# Reshaping a nanobody against a bacterial UPF0033 protein

A leucine on one strand of the target, a bacterial UPF0033 domain-containing protein, offers a greasy foothold between an aspartate and an arginine. The starting nanobody covers this patch with CDR1 and CDR2, while CDR3 reaches the target's N-terminal stretch.

Target sequence: MKESDTLPLLLDITRETCPMTFVRTRLALDGMPDGGLLRVTLHGEEPLKNVTRSAKSLGHTILAIEEESDGNHILTIRKKEEG

Starting nanobody: QVQLQESGGGLVQPGGSLRLSCAASGFTDDDYTLSWVRQAPGEGREWVSSILMSTGRTFYAKSVKGRFTIARDNVKNTLYLLMDSLKSDDTAVYYCAKRDIGARQREASWGQGTQVTVSS

Predicted complex (target, then binder):
Amino acid sequence: MKESDTLPLLLDITRETCPMTFVRTRLALDGMPDGGLLRVTLHGEEPLKNVTRSAKSLGHTILAIEEESDGNHILTIRKKEEG
Amino acid sequence: QVQLQESGGGLVQPGGSLRLSCAASGFTDDDYTLSWVRQAPGEGREWVSSILMSTGRTFYAKSVKGRFTIARDNVKNTLYLLMDSLKSDDTAVYYCAKRDIGARQREASWGQGTQVTVSS
């Protein structure tokens, strides 16, 4: 059976501050298979902006940004494919 | 060794509700995710919902957000999926899965599945 990447990797960095928000997210992305999904919950507009920018600069795709309560966001990232 | 057993599936009318259970045993770590994944006949698996056990944070696929609720009973070590406003395209076998933080999907533990059928 071909393993599909239908189980997203989950990361909660709501308790982290920069640079750990970026470091944790990058480490998760680096360890994922190509085309895999990462769902990250983070707190505040600054981490959201910084992590989003970092993921895009590394070539990954932002699929969704969802707002939760109390300033939390869920960011969905698809790991880039190496063609 | 990790063991997962789903139950609570059945036949329900559109608009109805069901509660699925996943009894979990054999865990040796504290930091993992529990998830529900479903598979309709002739289709691939579709992620439904997850809970991150270290923080209690819940995650939902867009197709079920607002209708399904994932919850855990910490005393019974049981994962639940409360399904409301069921639609015919929710018909599927529902699996629970456990994955350690940072593990790849192929390292996840899976249950046997429970059938949910939404039909008038």

All structures and outcomes here are computed, with changes in binding judged by a prediction model's score rather than by experiment. Residues are numbered sequentially along each chain, not by an antibody scheme, and every swap is in the binder.

## 1. G102Y/R104L

What comes of putting tyrosine and leucine into CDR3? The variant is inferior to the starting design by the score. Binder Gly102 only grazes target Leu9, while binder Arg104 hydrogen-bonds to the backbone of target Gly31. A leucine side chain cannot make that bond, which may contribute, but the variant has no reliable pose to inspect.

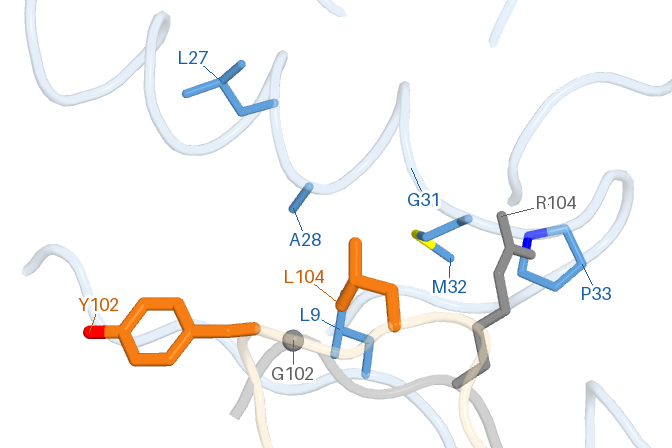
G102Y/R104L near target Leu9, Ala28 and Gly31, with old side chains gray, new ones orange and target residues blue. Each close-up shows one of several predicted models, with close polar atoms joined by dashes; only those that persist from model to model count as bonds in the text.

## 2. R99Q/Q105R

What if an arginine and a glutamine trade places? The score is about level, so the starting design remains the current lead. Binder Gln99 still touches target Leu7 but loses arginine's hydrogen bond to its backbone. Binder Arg105 gives up glutamine's contacts along target Glu3, Ser4, Asp5 and Leu7, suggesting that these are dispensable.

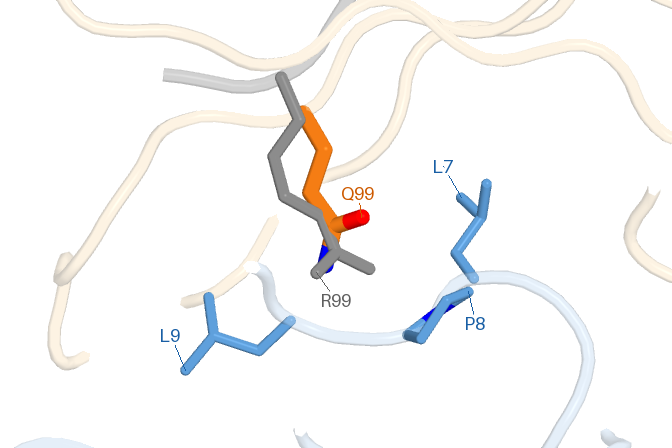
R99Q beside target Leu7, Pro8 and Leu9.

## 3. F59M/R106S

How do methionine at 59 and serine at 106 fare? They are far inferior by the score, with no dependable pose. In the current lead, Phe59 lies against target Leu10, Arg39, Thr41 and Ile74, and binder Arg106 meets target Glu3. Flexible methionine may cover the strands less well than a ring, though either swap could be responsible.

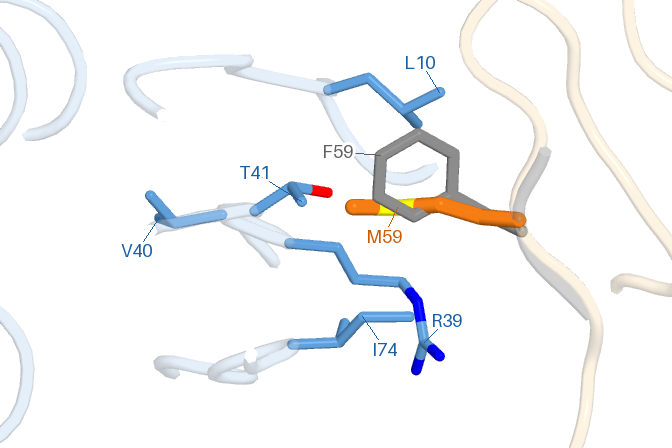
F59M among target Leu10, Arg39, Thr41 and Ile74.

## 4. T33A/S50T

What follows from trimming one small side chain and enlarging another? By the score, the result is far inferior. Binder Thr33 and Ser50 both rest against target Leu10. Alanine might leave a gap and threonine's extra methyl might crowd the leucine, but the variant's placement is too uncertain to tell.

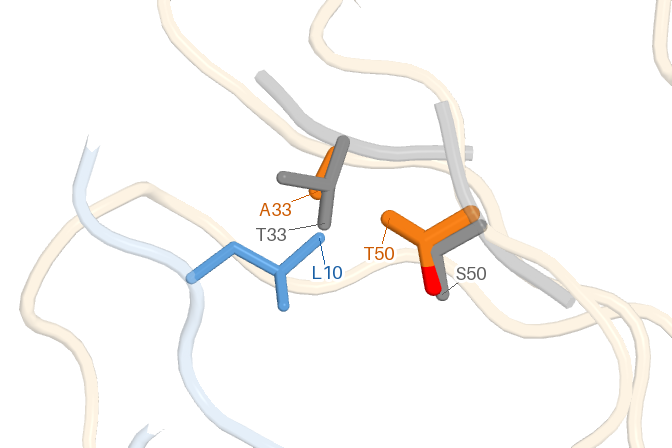
T33A/S50T around target Leu10.

## 5. R57V/R99H

What happens when two arginines become valine and histidine? The variant is far inferior by the score and cannot be placed reliably. Binder Arg57 had a salt bridge to target Asp12 and a hydrogen bond to target Thr14, while binder Arg99 bonded to the backbone of target Leu7. Short, nonpolar valine may leave the polar surface without a partner, although its effect is not isolated.

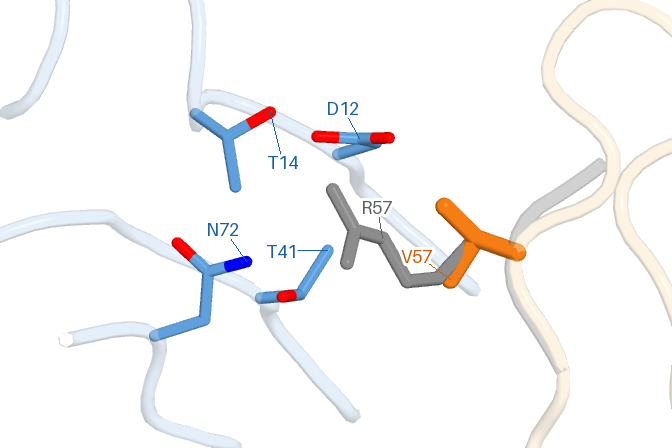
R57V near target Asp12, Thr14 and Thr41, with the variant laid onto the earlier pose.

## 6. S50R/L52V

How does CDR2 respond to arginine at 50 and valine at 52? This pair is far inferior by the score. In the current lead, Ser50 touches target Leu10 and binder Leu52 touches target Asp12. A long, charged arginine plausibly fits poorly against the target's leucine, but no trustworthy pose confirms it.

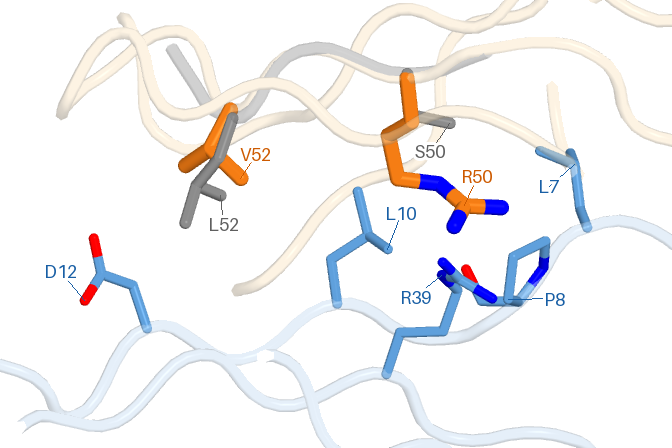
S50R/L52V near target Leu10, Asp12 and Arg39, with the variant laid onto the earlier pose.

## 7. G102D/A103P

What do aspartate and proline do side by side in CDR3? The variant is superior by the score and becomes the current lead. Binder Ala103 had no lasting contact, whereas Pro103 nestles against target Leu9, Ala28, Gly31 and Met32. Its nonpolar ring probably suits this patch and may stiffen the loop. Binder Asp102 has no stable partner, though it could influence loop shape. Elsewhere, binder Arg106 gains contact with target Pro33, and binder Tyr60 loses its backbone bond to target Arg39.

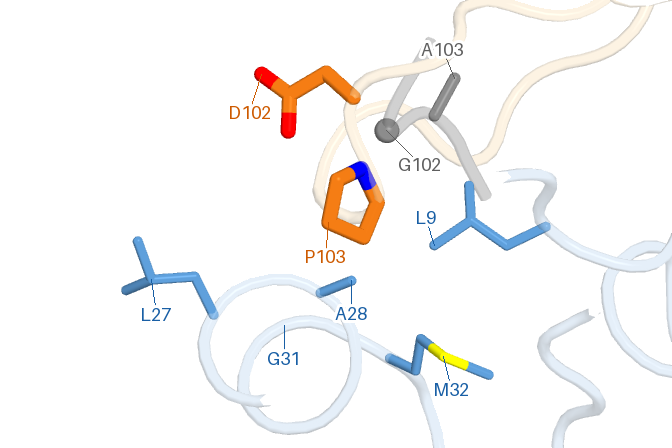
G102D/A103P near target Leu9, Ala28, Gly31 and Met32, with the old binder laid onto the new pose.

## 8. R57Y/I101S

Where do tyrosine at 57 and serine at 101 leave the design? It is superior by the score, and both swaps carry forward. Binder Tyr57 forfeits arginine's salt bridge but still lies against target Asp12 and Thr41, hydrogen-bonding to Thr41 instead of Thr14. A ring with a polar tip seems to suit this surface. Binder position 101 only brushes target Leu9 either way, and the backbone bond from binder Tyr60 returns.

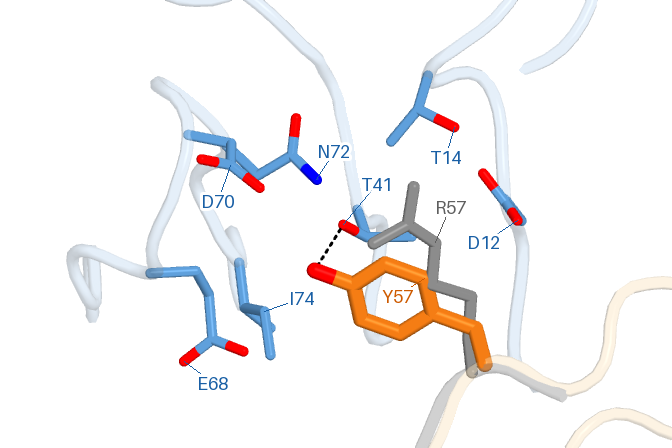
R57Y among target Asp12, Thr14, Thr41 and Glu68.

## 9. F59H/Q105S

What is the effect of histidine at 59 with serine at 105? The pair is superior by the score, making this the current lead. Binder His59 keeps phenylalanine's contacts with target Leu10, Arg39 and Ile74, leaves Thr41 and adds a hydrogen bond to Arg39. That bond may explain the gain, since binder position 105 has no steady contact just before or after the swap.

Nearby, binder Tyr57 shifts its hydrogen bond to target Glu68, and binder Leu52 moves from target Asp12 to Leu10. Framework Arg45 also gains a salt bridge with target Glu3.

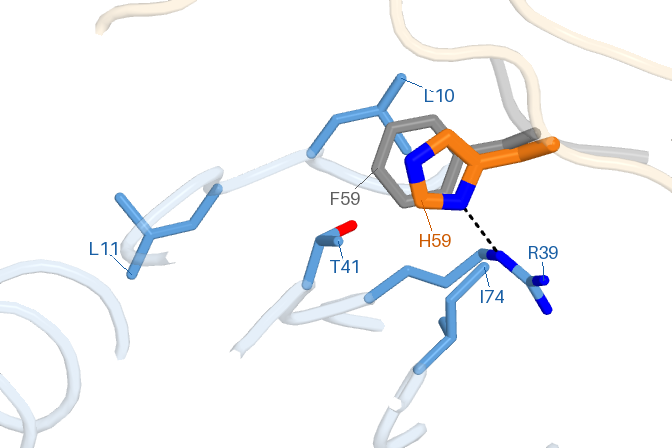
F59H among target Leu10, Arg39, Thr41 and Ile74.

## 10. H59Y/A97L

What if positions 59 and 97 both grow? The variant is far inferior by the score. Binder Tyr59 covers the same residues as histidine but hydrogen-bonds to target Thr41 instead of Arg39. Binder Leu97 touches target Leu7, as alanine did, and the salt bridge from binder Arg45 disappears. Added bulk at either position may shift the fit.

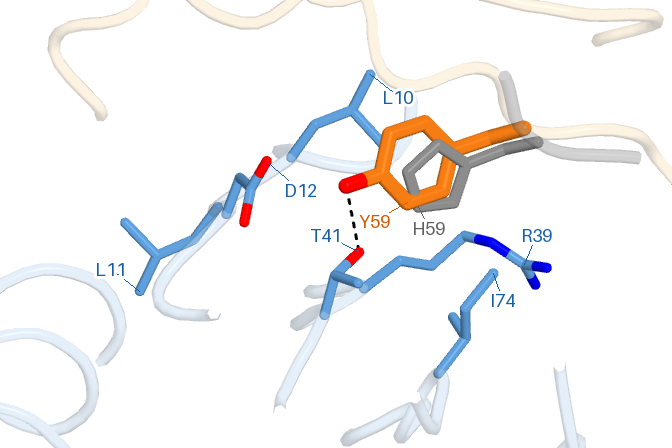
H59Y beside target Leu10, Arg39 and Thr41.

## 11. H59F/R106Y

How does restoring Phe59 play out alongside tyrosine at 106? The combination is far inferior by the score. Binder Phe59 covers the strands without bonding to target Arg39. Binder Tyr106 stays against target Pro33 but lacks arginine's hydrogen bond to the backbone of target Gly31. Binder Tyr57 also loses its bond to target Glu68, so packing alone appears a poor substitute for these polar links.

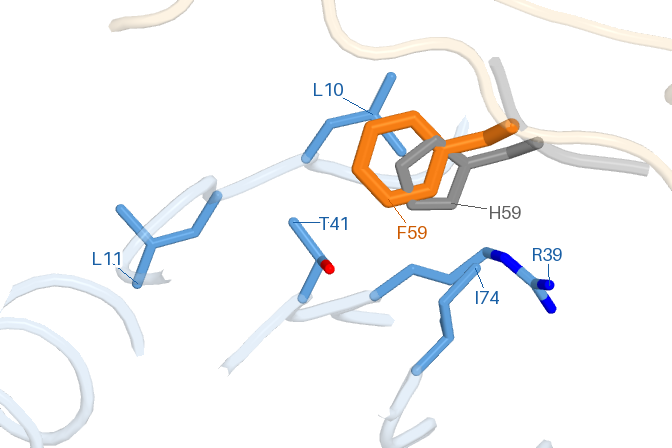
H59F against target Leu10, Arg39, Thr41 and Ile74.

## 12. Y57E/H59D

What do two acidic side chains bring to CDR2? By the score, they are far inferior. Binder Asp59 forms a salt bridge with target Arg39 but loses touch with target Ile74. Binder Glu57 gives up tyrosine's contacts and sits near target Asp12, where like charges probably repel. Binder Thr33 and Leu52 also come away from target Leu10.

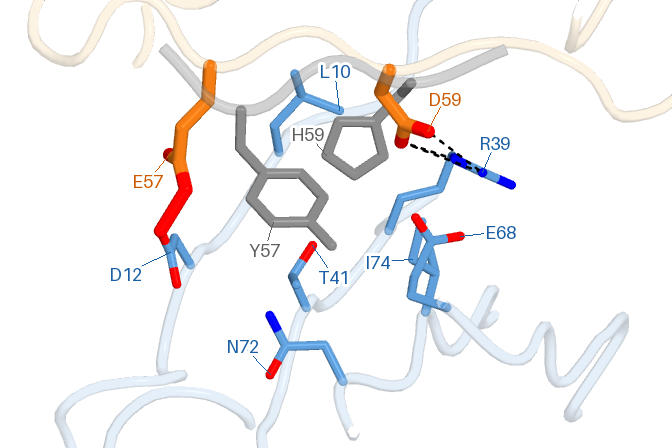
Y57E/H59D near target Asp12, Arg39, Glu68 and Ile74.

## 13. H59F/R106E

And if Phe59 is paired with glutamate at 106? This variant is far inferior to the current lead by the score. Binder Glu106 still touches target Pro33, but the hydrogen bonds to target Gly31, Arg39 and Glu68 vanish, as in variant 11. The shared loss of histidine is a plausible cause, though both variants also remove binder Arg106.

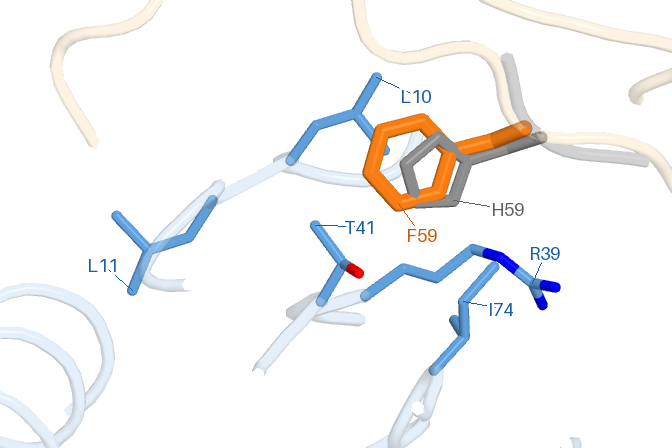
H59F near target Leu10, Arg39 and Ile74.

## 14. L52F/Y57F

How do phenylalanines at 52 and 57 compare? They are far inferior by the score, and the pose is uncertain. Binder Phe57 lacks the hydroxyl that tyrosine offers target Glu68, while binder Phe52 may be too large where leucine met target Leu10.

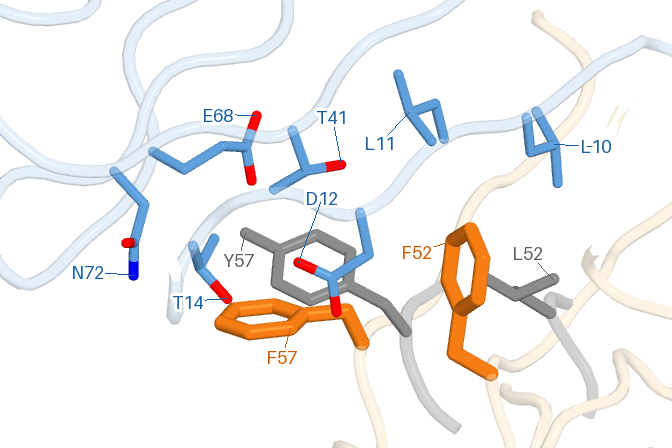
L52F/Y57F near target Leu10, Thr41 and Glu68.

## 15. I51L/A97L

What about leucines at 51 and 97? The variant is far inferior by the score. Binder position 51 still only skims target Leu10, and position 97 still meets target Leu7. However, binder Trp110, Arg99 and Arg106 lose their links to target Leu7, Leu9 and Gly31, respectively. Together with variant 10, this suggests that leucine crowds position 97, although it is never tested alone.

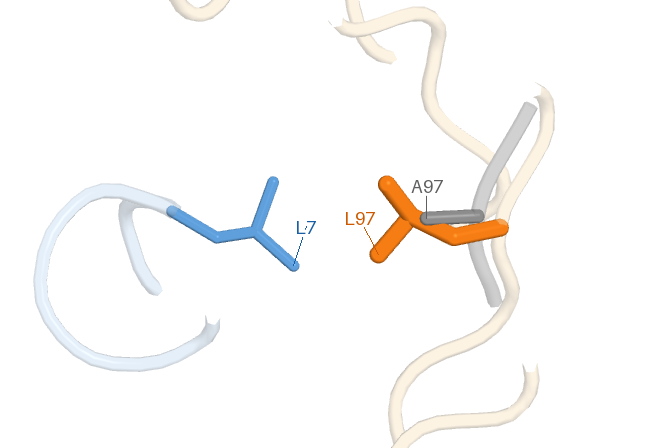
A97L beside target Leu7.

## 16. T33N/T58F

What changes with asparagine at 33 and phenylalanine at 58? The design is inferior by the score, so the current lead stays. Binder Asn33 keeps threonine's contact with target Leu10, and binder position 58 remains at the fringe of target Ile74. Binder Arg45 loses its salt bridge while binder Val37 and Trp110 reach target Thr6, but the local contacts do not explain the decline.

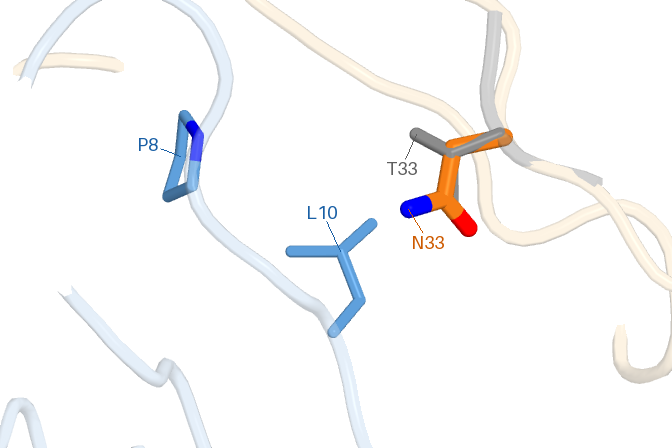
T33N near target Pro8 and Leu10.

## Which design comes out ahead?

Variant 9 is the overall best, carrying R57Y/F59H/I101S/G102D/A103P/Q105S. It is far superior to the start by the score, and its interface is predicted with confidence.

Final sequence: QVQLQESGGGLVQPGGSLRLSCAASGFTDDDYTLSWVRQAPGEGREWVSSILMSTGYTHYAKSVKGRFTIARDNVKNTLYLLMDSLKSDDTAVYYCAKRDSDPRSREASWGQGTQVTVSS

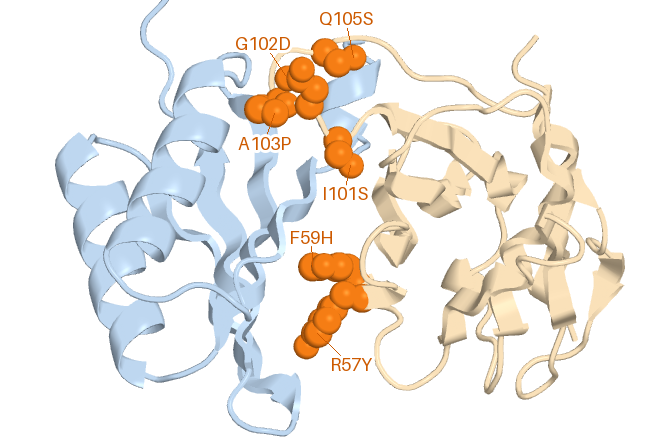
The whole final complex, with the target pale blue, the binder pale orange and side chains that differ from the start as orange spheres.

## What does this target want from a binder?

Because the swaps come in pairs, preferences at single positions are inferences. On the target's strands, the predictions favor rings that also make particular hydrogen bonds: binder His59 to target Arg39, and binder Tyr57 to target Glu68. Modestly sized binder Thr33 and Leu52 cover target Leu10, and binder Thr55 bonds to target Asp12.

In CDR3, they favor small Ala97 beside target Leu7, Pro103 against target Leu9 and Ala28, and Arg106 reaching the backbone of target Gly31. Framework Trp47 and Trp110 add packing, while framework Arg45 and Lys65 pair with the target's glutamates.

The predictions disfavor variants that put acids at binder positions 57 and 59, add bulk at 50, 52 or 97, or give up the hydrogen bonds from 57, 59 and 106.